# A minibinder on a DinB-like protein

The surface we are looking at today belongs to a DinB-like domain-containing protein from Leptonema illini. It takes in a proline-rich stretch near the N-terminus, helices bearing histidines and aromatic rings, and several loops with charged side chains. Our 67-residue minibinder was modelled across it.

Here is the target: MTEYDPFPAGRYTKPDILTVQTVKTAAQRLAEFPAILRDVTQPLSDEQWKTKTLPGVWTVQQIVHHLADSHMNGMIRTKMALTEENPTIKPYDEGRWALLPDIDLPVSVSLELLDGIHRKWSHLFLHLDETQLNRTYYHPGDRATVSVAEQLFMYVHHGDHHLGFIKQLINAKSW

And here is the starting binder: MKKMPAEELLEFLRSYSEDFRSETALEEFIEFVKKKIGSPNFDNLTLEEQLKYFQQFKEKRREEYLQ

A model of the two together, with the target as the first chain:
């Protein structure tokens, strides 16, 4: 069995400097992500969608639906941080969500959600000033605050990481 | 399947997980598993097994902060 790369998008590193300019670049990448994911996943067959990626936890279709669920939660957290003072967000159970019946829907359903989510979300980031970028939310599972600026970089990498596992599978199967 | 040492697992989870990414949370996760199965046995787990324990840890942590 061929080894897989556990870091197909590289290791996440928190940016040292979170400025309006570095946020603008990351927000543009966030805006582009749904089209890239669509190009990679929508042409696959139903059997290919149901194939587990490495490390073997989720199928391609579970990852796509997870990305929509995850990034919907992410945008809500961004908006809460922008409108409330360090609000406590509610973590969701991603493992159990990945087993709900909407996972059986075509990937196109979540690709459409991601189109809308990432268009709104990137627009928000592109129009924030430095004060707004420094606003935070509190994650009770992490017992830590997350700034709006850092959240953007975390989610850009999160998308790239999961997409990377899908691409690795496609390459390993020669699809 | 490749075994993943604790330090590399922490780097992986910072990339893989959207939540439970803080150094404190991840260190507590490692101790949670080591208490369950012992330190030498931790190094023998596959990544898939480590991720199953990570899910158990997150479930336990959720119960704590919902009280």
């Amino acid at each position: 069995m061929t080894e897989y790369d556990p870091f197909p998008a590289g290791r996440y590193t928190k940016p040292d400097i979170l400025t309006v300019q570095t946020v603008k670049t990351a927000a543009q990448r966030l805006a582009e992500f749904p089209a890239i994911l669509r190009d990679v996943t929508q042409p696959l067959s139903d059997e290919q969608w149901k194939t587990k990626t490495l490390p073997g936890v989720w199928t391609v279709q579970q990852i796509v639906h997870h990305l929509a669920d995850s990034h919907m939660n992410g945008m809500i957290r961004t908006k809460m941080a922008l409108t409330e003072e360090n609000p406590t967000i509610k973590p969701y159970d991603e493992g159990r969500w990945a087993l709900l019946p909407d996972i059986d829907l075509p990937v196109s359903v979540s690709l459409e959600l991601l189109d809308g989510i990432h268009r709104k979300w990137s627009h928000l980031f592109l129009h924030l000033d430095e004060t707004q970028l420094n606003r935070t939310y509190y994650h009770p599972g992490d017992r830590a605050t997350v700034s709006v600026a850092e959240q953007l970089f975390m989610y850009v990498h999160h998308g790239d990481h999961h997409l990377g596992f899908i691409k690795q599978l496609i390459n390993a199967k020669s699809w | 399947m490749k075994k993943m040492p604790a330090e590399e697992l922490l780097e992986f989870l910072r990339s893989y997980s959207e939540d439970f990414r803080s150094e404190t949370a991840l260190e507590e996760f490692i101790e949670f598993v080591k208490k369950k199965i012992g330190s030498p046995n931790f190094d023998n787990l596959t990544l898939e097994e480590q991720l199953k324990y990570f899910q158990q840890f997150k479930e336990k942590r959720r119960e704590e902060y919902l009280q």

None of these binders was made or assayed, so structures and binding effects alike are predictions. Each step changed the best binder so far, which I'll call the baseline.

## The binder's tip, central loop and flanking helices

We began with tyrosine in place of Lys2 and histidine in place of Arg21. The pair was predicted to bind better and became the baseline. Where lysine had no lasting contact, Tyr2 lay against the target's Tyr4 and Pro6. In the central loop, His21 kept arginine's contacts with target Asp142 and Met154 and added Tyr12. Either ring may have helped.

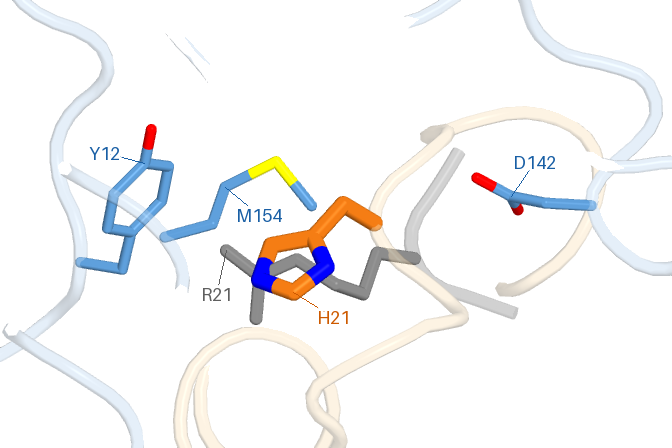
Histidine in place of Arg21 near target Tyr12, Asp142 and Met154, with the old side chain gray, the new one orange and the target blue. Here and below, any dashes link polar atoms that lie close in one sampled model; the text counts only contacts that most of the models share.

Next came tryptophan in place of Leu47 and tyrosine in place of Arg61, both in the fourth helix. Predicted binding was far worse, and no reliable complex emerged. Leu47 had rested on target Pro55, and Arg61 had hydrogen-bonded to the backbone of target Gly141. Perhaps the bulky rings did not fit.

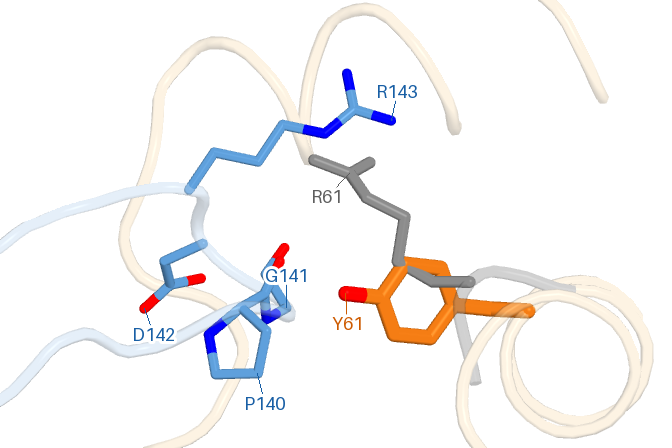
Tyrosine in place of Arg61, beside target Gly141 and Arg143.

With glutamate in place of Asp19, the binder was predicted to bind worse. The longer acid kept the salt bridge to target Arg77 and the hydrogen bond to His139, and even reached Tyr92. But the binder's Tyr16 and Phe20 each lost a contact, suggesting that the extra length shifted the loop.

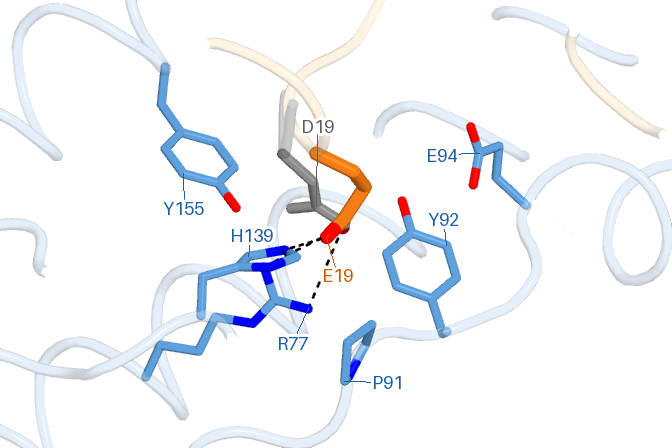
Glutamate in place of Asp19, with target Arg77, Tyr92 and His139.

Phenylalanine in place of Met4, together with aspartate in place of Glu18, was also predicted to bind worse. Phe4 touched target Pro6 as methionine had. In the central loop, Asp18 kept hydrogen bonds to target Ser70 and Tyr92, but lost the one to His158 and sat near the like-charged Glu94.

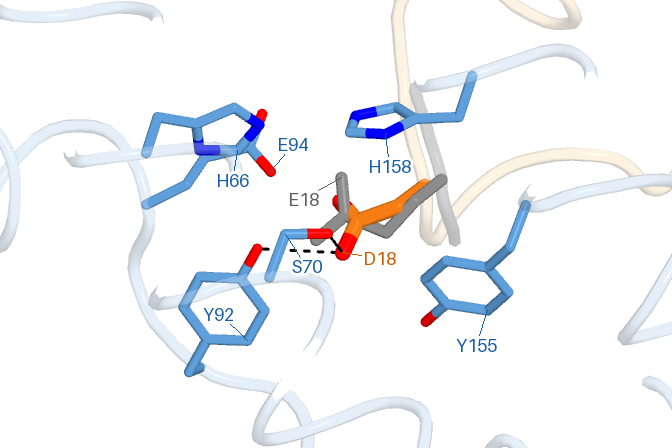
Aspartate in place of Glu18, among target Ser70, Tyr92, Glu94 and His158.

Then we had leucine in place of both Arg14, in the first helix, and Glu48, in the fourth. This version was predicted to bind far worse, with no dependable placement on the target. Arg14 had only grazed target Tyr12, and Glu48 had leaned on Gly56; such modest contacts hardly explain the result.

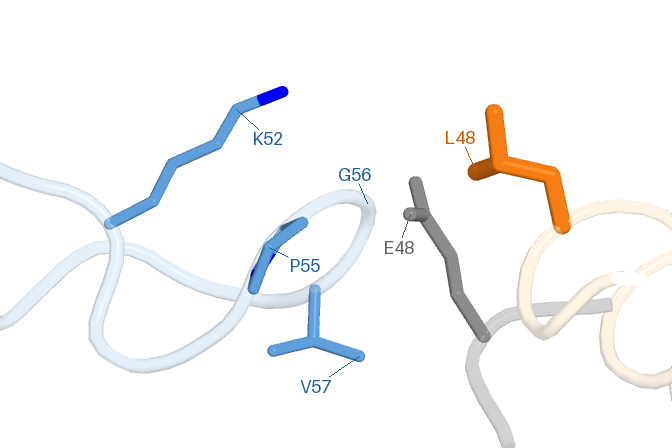
Leucine in place of Glu48, near target Pro55, Gly56 and Val57.

## Along the first helix

Aspartate in place of Asp11's predecessor Glu11, with histidine in place of Tyr16, was predicted to bind better, and both changes joined the baseline. Asp11 preserved the packing on target Phe7 and the salt bridge to Arg11. His16 kept tyrosine's contacts with target His161 and His162 and added a hydrogen bond to His161. That bond is a plausible reason, though neither change was tried alone.

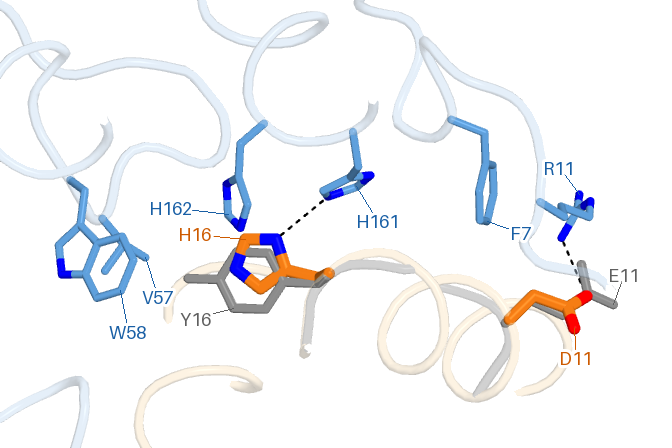
Histidine in place of Tyr16 and aspartate in place of Glu11, with target Phe7, Arg11, His161 and His162.

Aspartate in place of Glu18 returned, now by itself, and was predicted to bind worse. Again it missed the hydrogen bond to target His158 and lay near Glu94, while the binder's His21 slipped off target Tyr12. This site seems to need glutamate's reach.

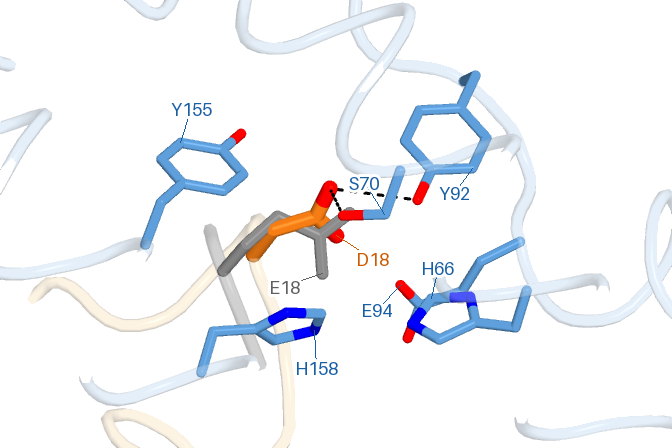
Aspartate in place of Glu18, with target Ser70, Tyr92, Glu94 and His158.

For tryptophan in place of Tyr2 and alanine in place of Arg14, the prediction was far worse binding. Trp2 still covered target Tyr4 and Pro6, and Ala14 lost only a glancing touch on Tyr12, so the contacts tell us little. Arg14 might support the binder itself, but it was never changed alone.

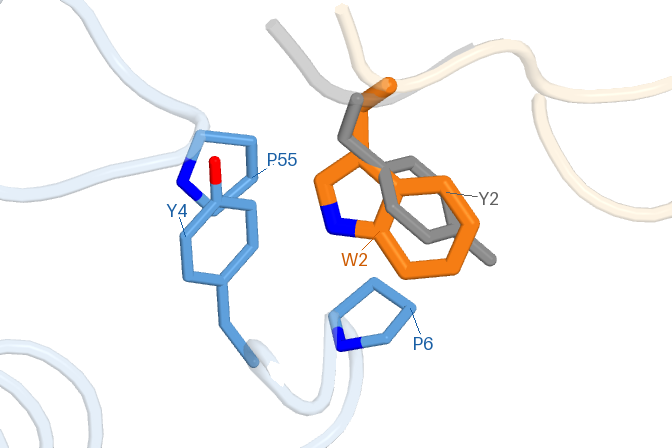
Tryptophan in place of Tyr2, beside target Tyr4 and Pro6.

Isoleucine in place of Phe12 was predicted to bind far worse, leaving the binder's position uncertain. Phenylalanine had nestled among the target's Pro6, Phe7, His161 and Phe165. A shorter, branched side chain probably cannot span those rings as a flat aromatic can.

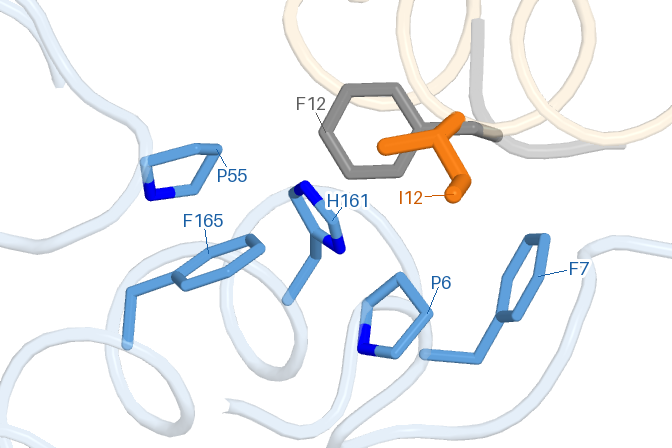
Isoleucine in place of Phe12, among target Pro6, Phe7, His161 and Phe165.

## The fourth helix and the ring-lined patches

The following step put tyrosine in place of both Glu48 and Leu51, and it was predicted to bind worse. Tyr48, much like glutamate, merely brushed the target's loop at Pro55. Tyr51 gave up leucine's packing on target Val57, and the binder's Leu47 left Pro55. Larger side chains evidently brought no closer fit.

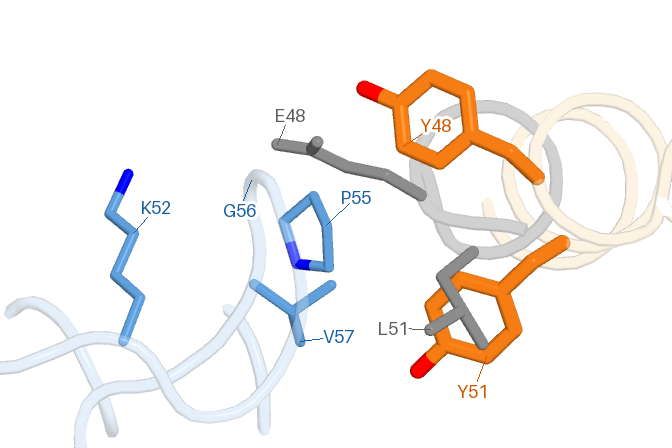
Tyrosine in place of Glu48 and Leu51, near target Pro55, Gly56 and Val57.

With methionine in place of Phe12 and glycine in place of Asp19, predicted binding was far worse, and no trustworthy complex formed. The changes removed both the ring beside target Phe7 and Phe165 and the acid paired with Arg77. Either loss might have been enough.

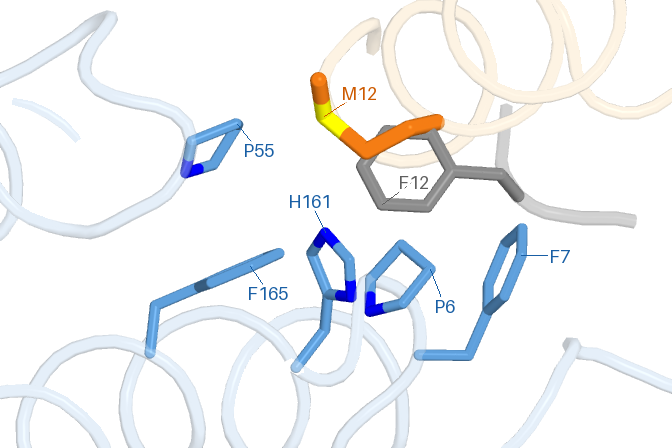
Methionine in place of Phe12, with target Pro6, Phe7, His161 and Phe165.

Tryptophan in place of Glu8, combined with leucine in place of His21, was predicted to bind far worse. In the first helix, Trp8 traded a salt bridge with target Arg11 for packing on Pro6, Phe7 and Arg11. Leu21 lost target Tyr12, Met154 and the backbone hydrogen bond to Asp142. The added hydrophobic contact apparently could not repay those losses.

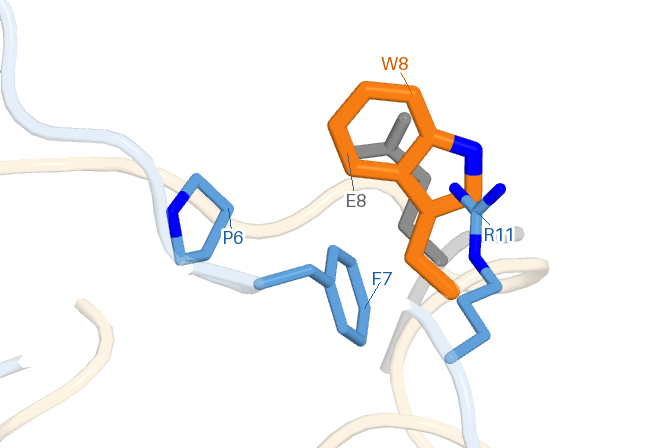
Tryptophan in place of Glu8, beside target Pro6, Phe7 and Arg11.

Glutamine in place of His16 gave a binder predicted to bind worse. It retained the hydrogen bonds to target His161 and His162 but no longer packed against His162. So the ring itself probably contributes, beyond its hydrogen bonding.

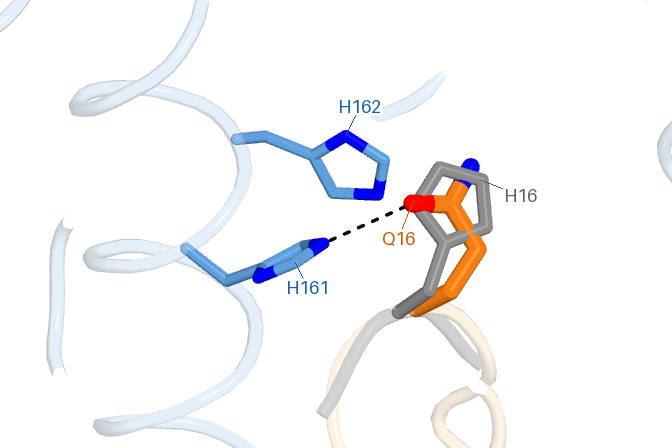
Glutamine in place of His16, beside target His161 and His162.

Leucine in place of His16 with asparagine in place of Glu18 was predicted to bind far worse. Leu16 only skimmed the target's histidines. Asn18 still lay on target Tyr155 and His158, but the hydrogen bonds to Ser70, Tyr92 and His158 were gone. Two polar anchors had been disturbed at once, so we cannot separate their effects.

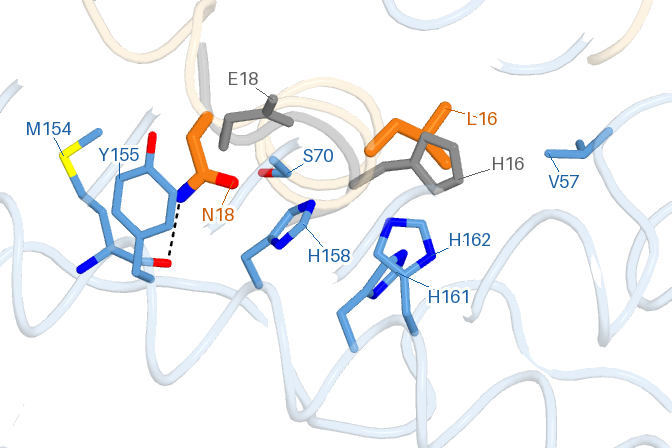
Leucine in place of His16 and asparagine in place of Glu18, with target Ser70, Tyr155, His158, His161 and His162.

## Around the target's Asp142

When we put leucine in place of Ser22, the binder was predicted to bind far worse. Serine had hydrogen-bonded to target Asp142 through both side chain and backbone; leucine simply pressed against it. The binder's Ser15, Phe20 and His21 lost contacts too, suggesting that this small polar residue positions the central loop.

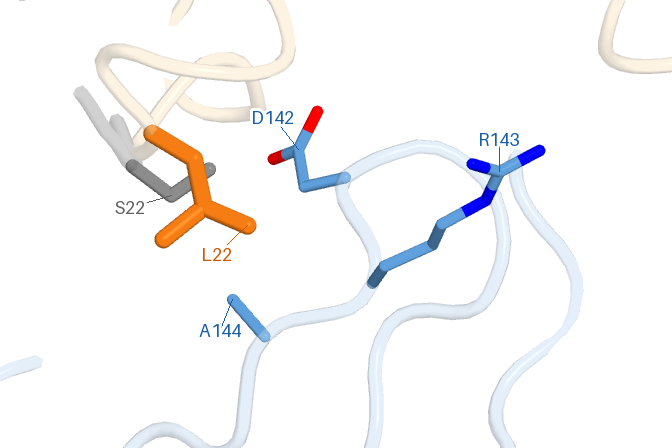
Leucine in place of Ser22, near target Asp142, Arg143 and Ala144.

Serine in place of Asp19 and tyrosine in place of Leu47 were together predicted to bind far worse, without a credible bound arrangement. Serine cannot form aspartate's salt bridge to target Arg77, and tyrosine may have crowded Pro55. We cannot tell which mattered more.

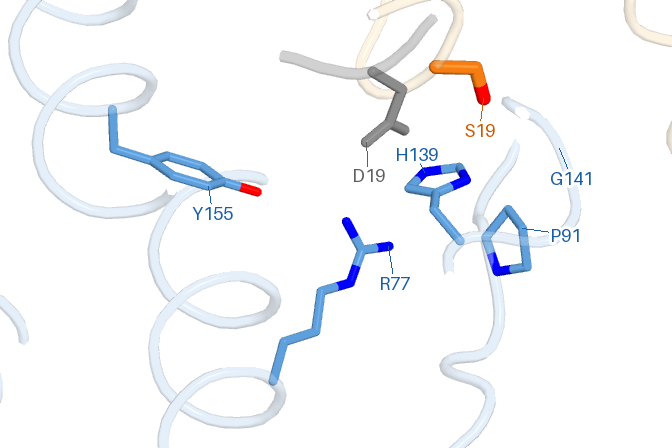
Serine in place of Asp19, with target Arg77 and His139.

Tyrosine in place of Phe20 was predicted to bind better and entered the baseline. Phenylalanine had touched only target Gly141, whereas tyrosine spread across His139, Gly141 and Asp142. That broader fit presumably outweighed the loss of a hydrogen bond from the binder's Ser22 and the salt bridge from its Glu28 to target Arg143.

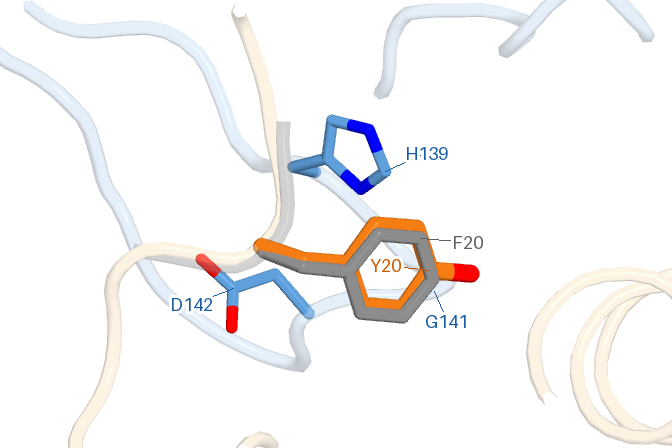
Tyrosine in place of Phe20, against target His139, Gly141 and Asp142.

## What this surface asks for

That was the best design overall, carrying Tyr2, Asp11, His16, Tyr20 and His21. It was predicted to bind far better than the start, with a confidently modelled interface.

Here is its sequence: MYKMPAEELLDFLRSHSEDYHSETALEEFIEFVKKKIGSPNFDNLTLEEQLKYFQQFKEKRREEYLQ

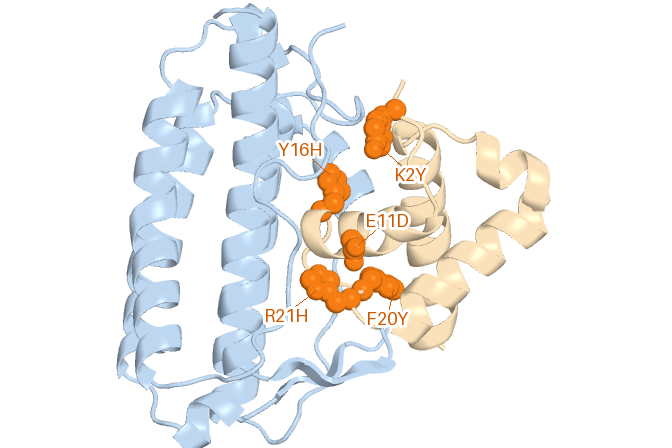
The final complex, with the target pale blue, the binder pale orange and the side chains that differ from the start as orange spheres.

The predictions favored rings against the target's rings: phenylalanine at binder position 12 beside target Phe7 and Phe165, and histidine at 16 against target His161 and His162. Tyrosine at 2 and histidine at 21 were favored as a pair.

In the binder's central loop, they favored precise polar chemistry: glutamate at 18 to reach target Ser70, Tyr92 and His158, aspartate at 19 for Arg77 and His139, tyrosine at 20 along Gly141, and serine at 22 for Asp142.

They argued against altering the length of the acids at 18 and 19, removing the ring at 12 or 16, or making 22 hydrophobic. More tentatively, since those changes came in pairs, they favored keeping Arg14 and leaving bulky aromatics off the fourth helix where it meets the target's Pro55 and Val57.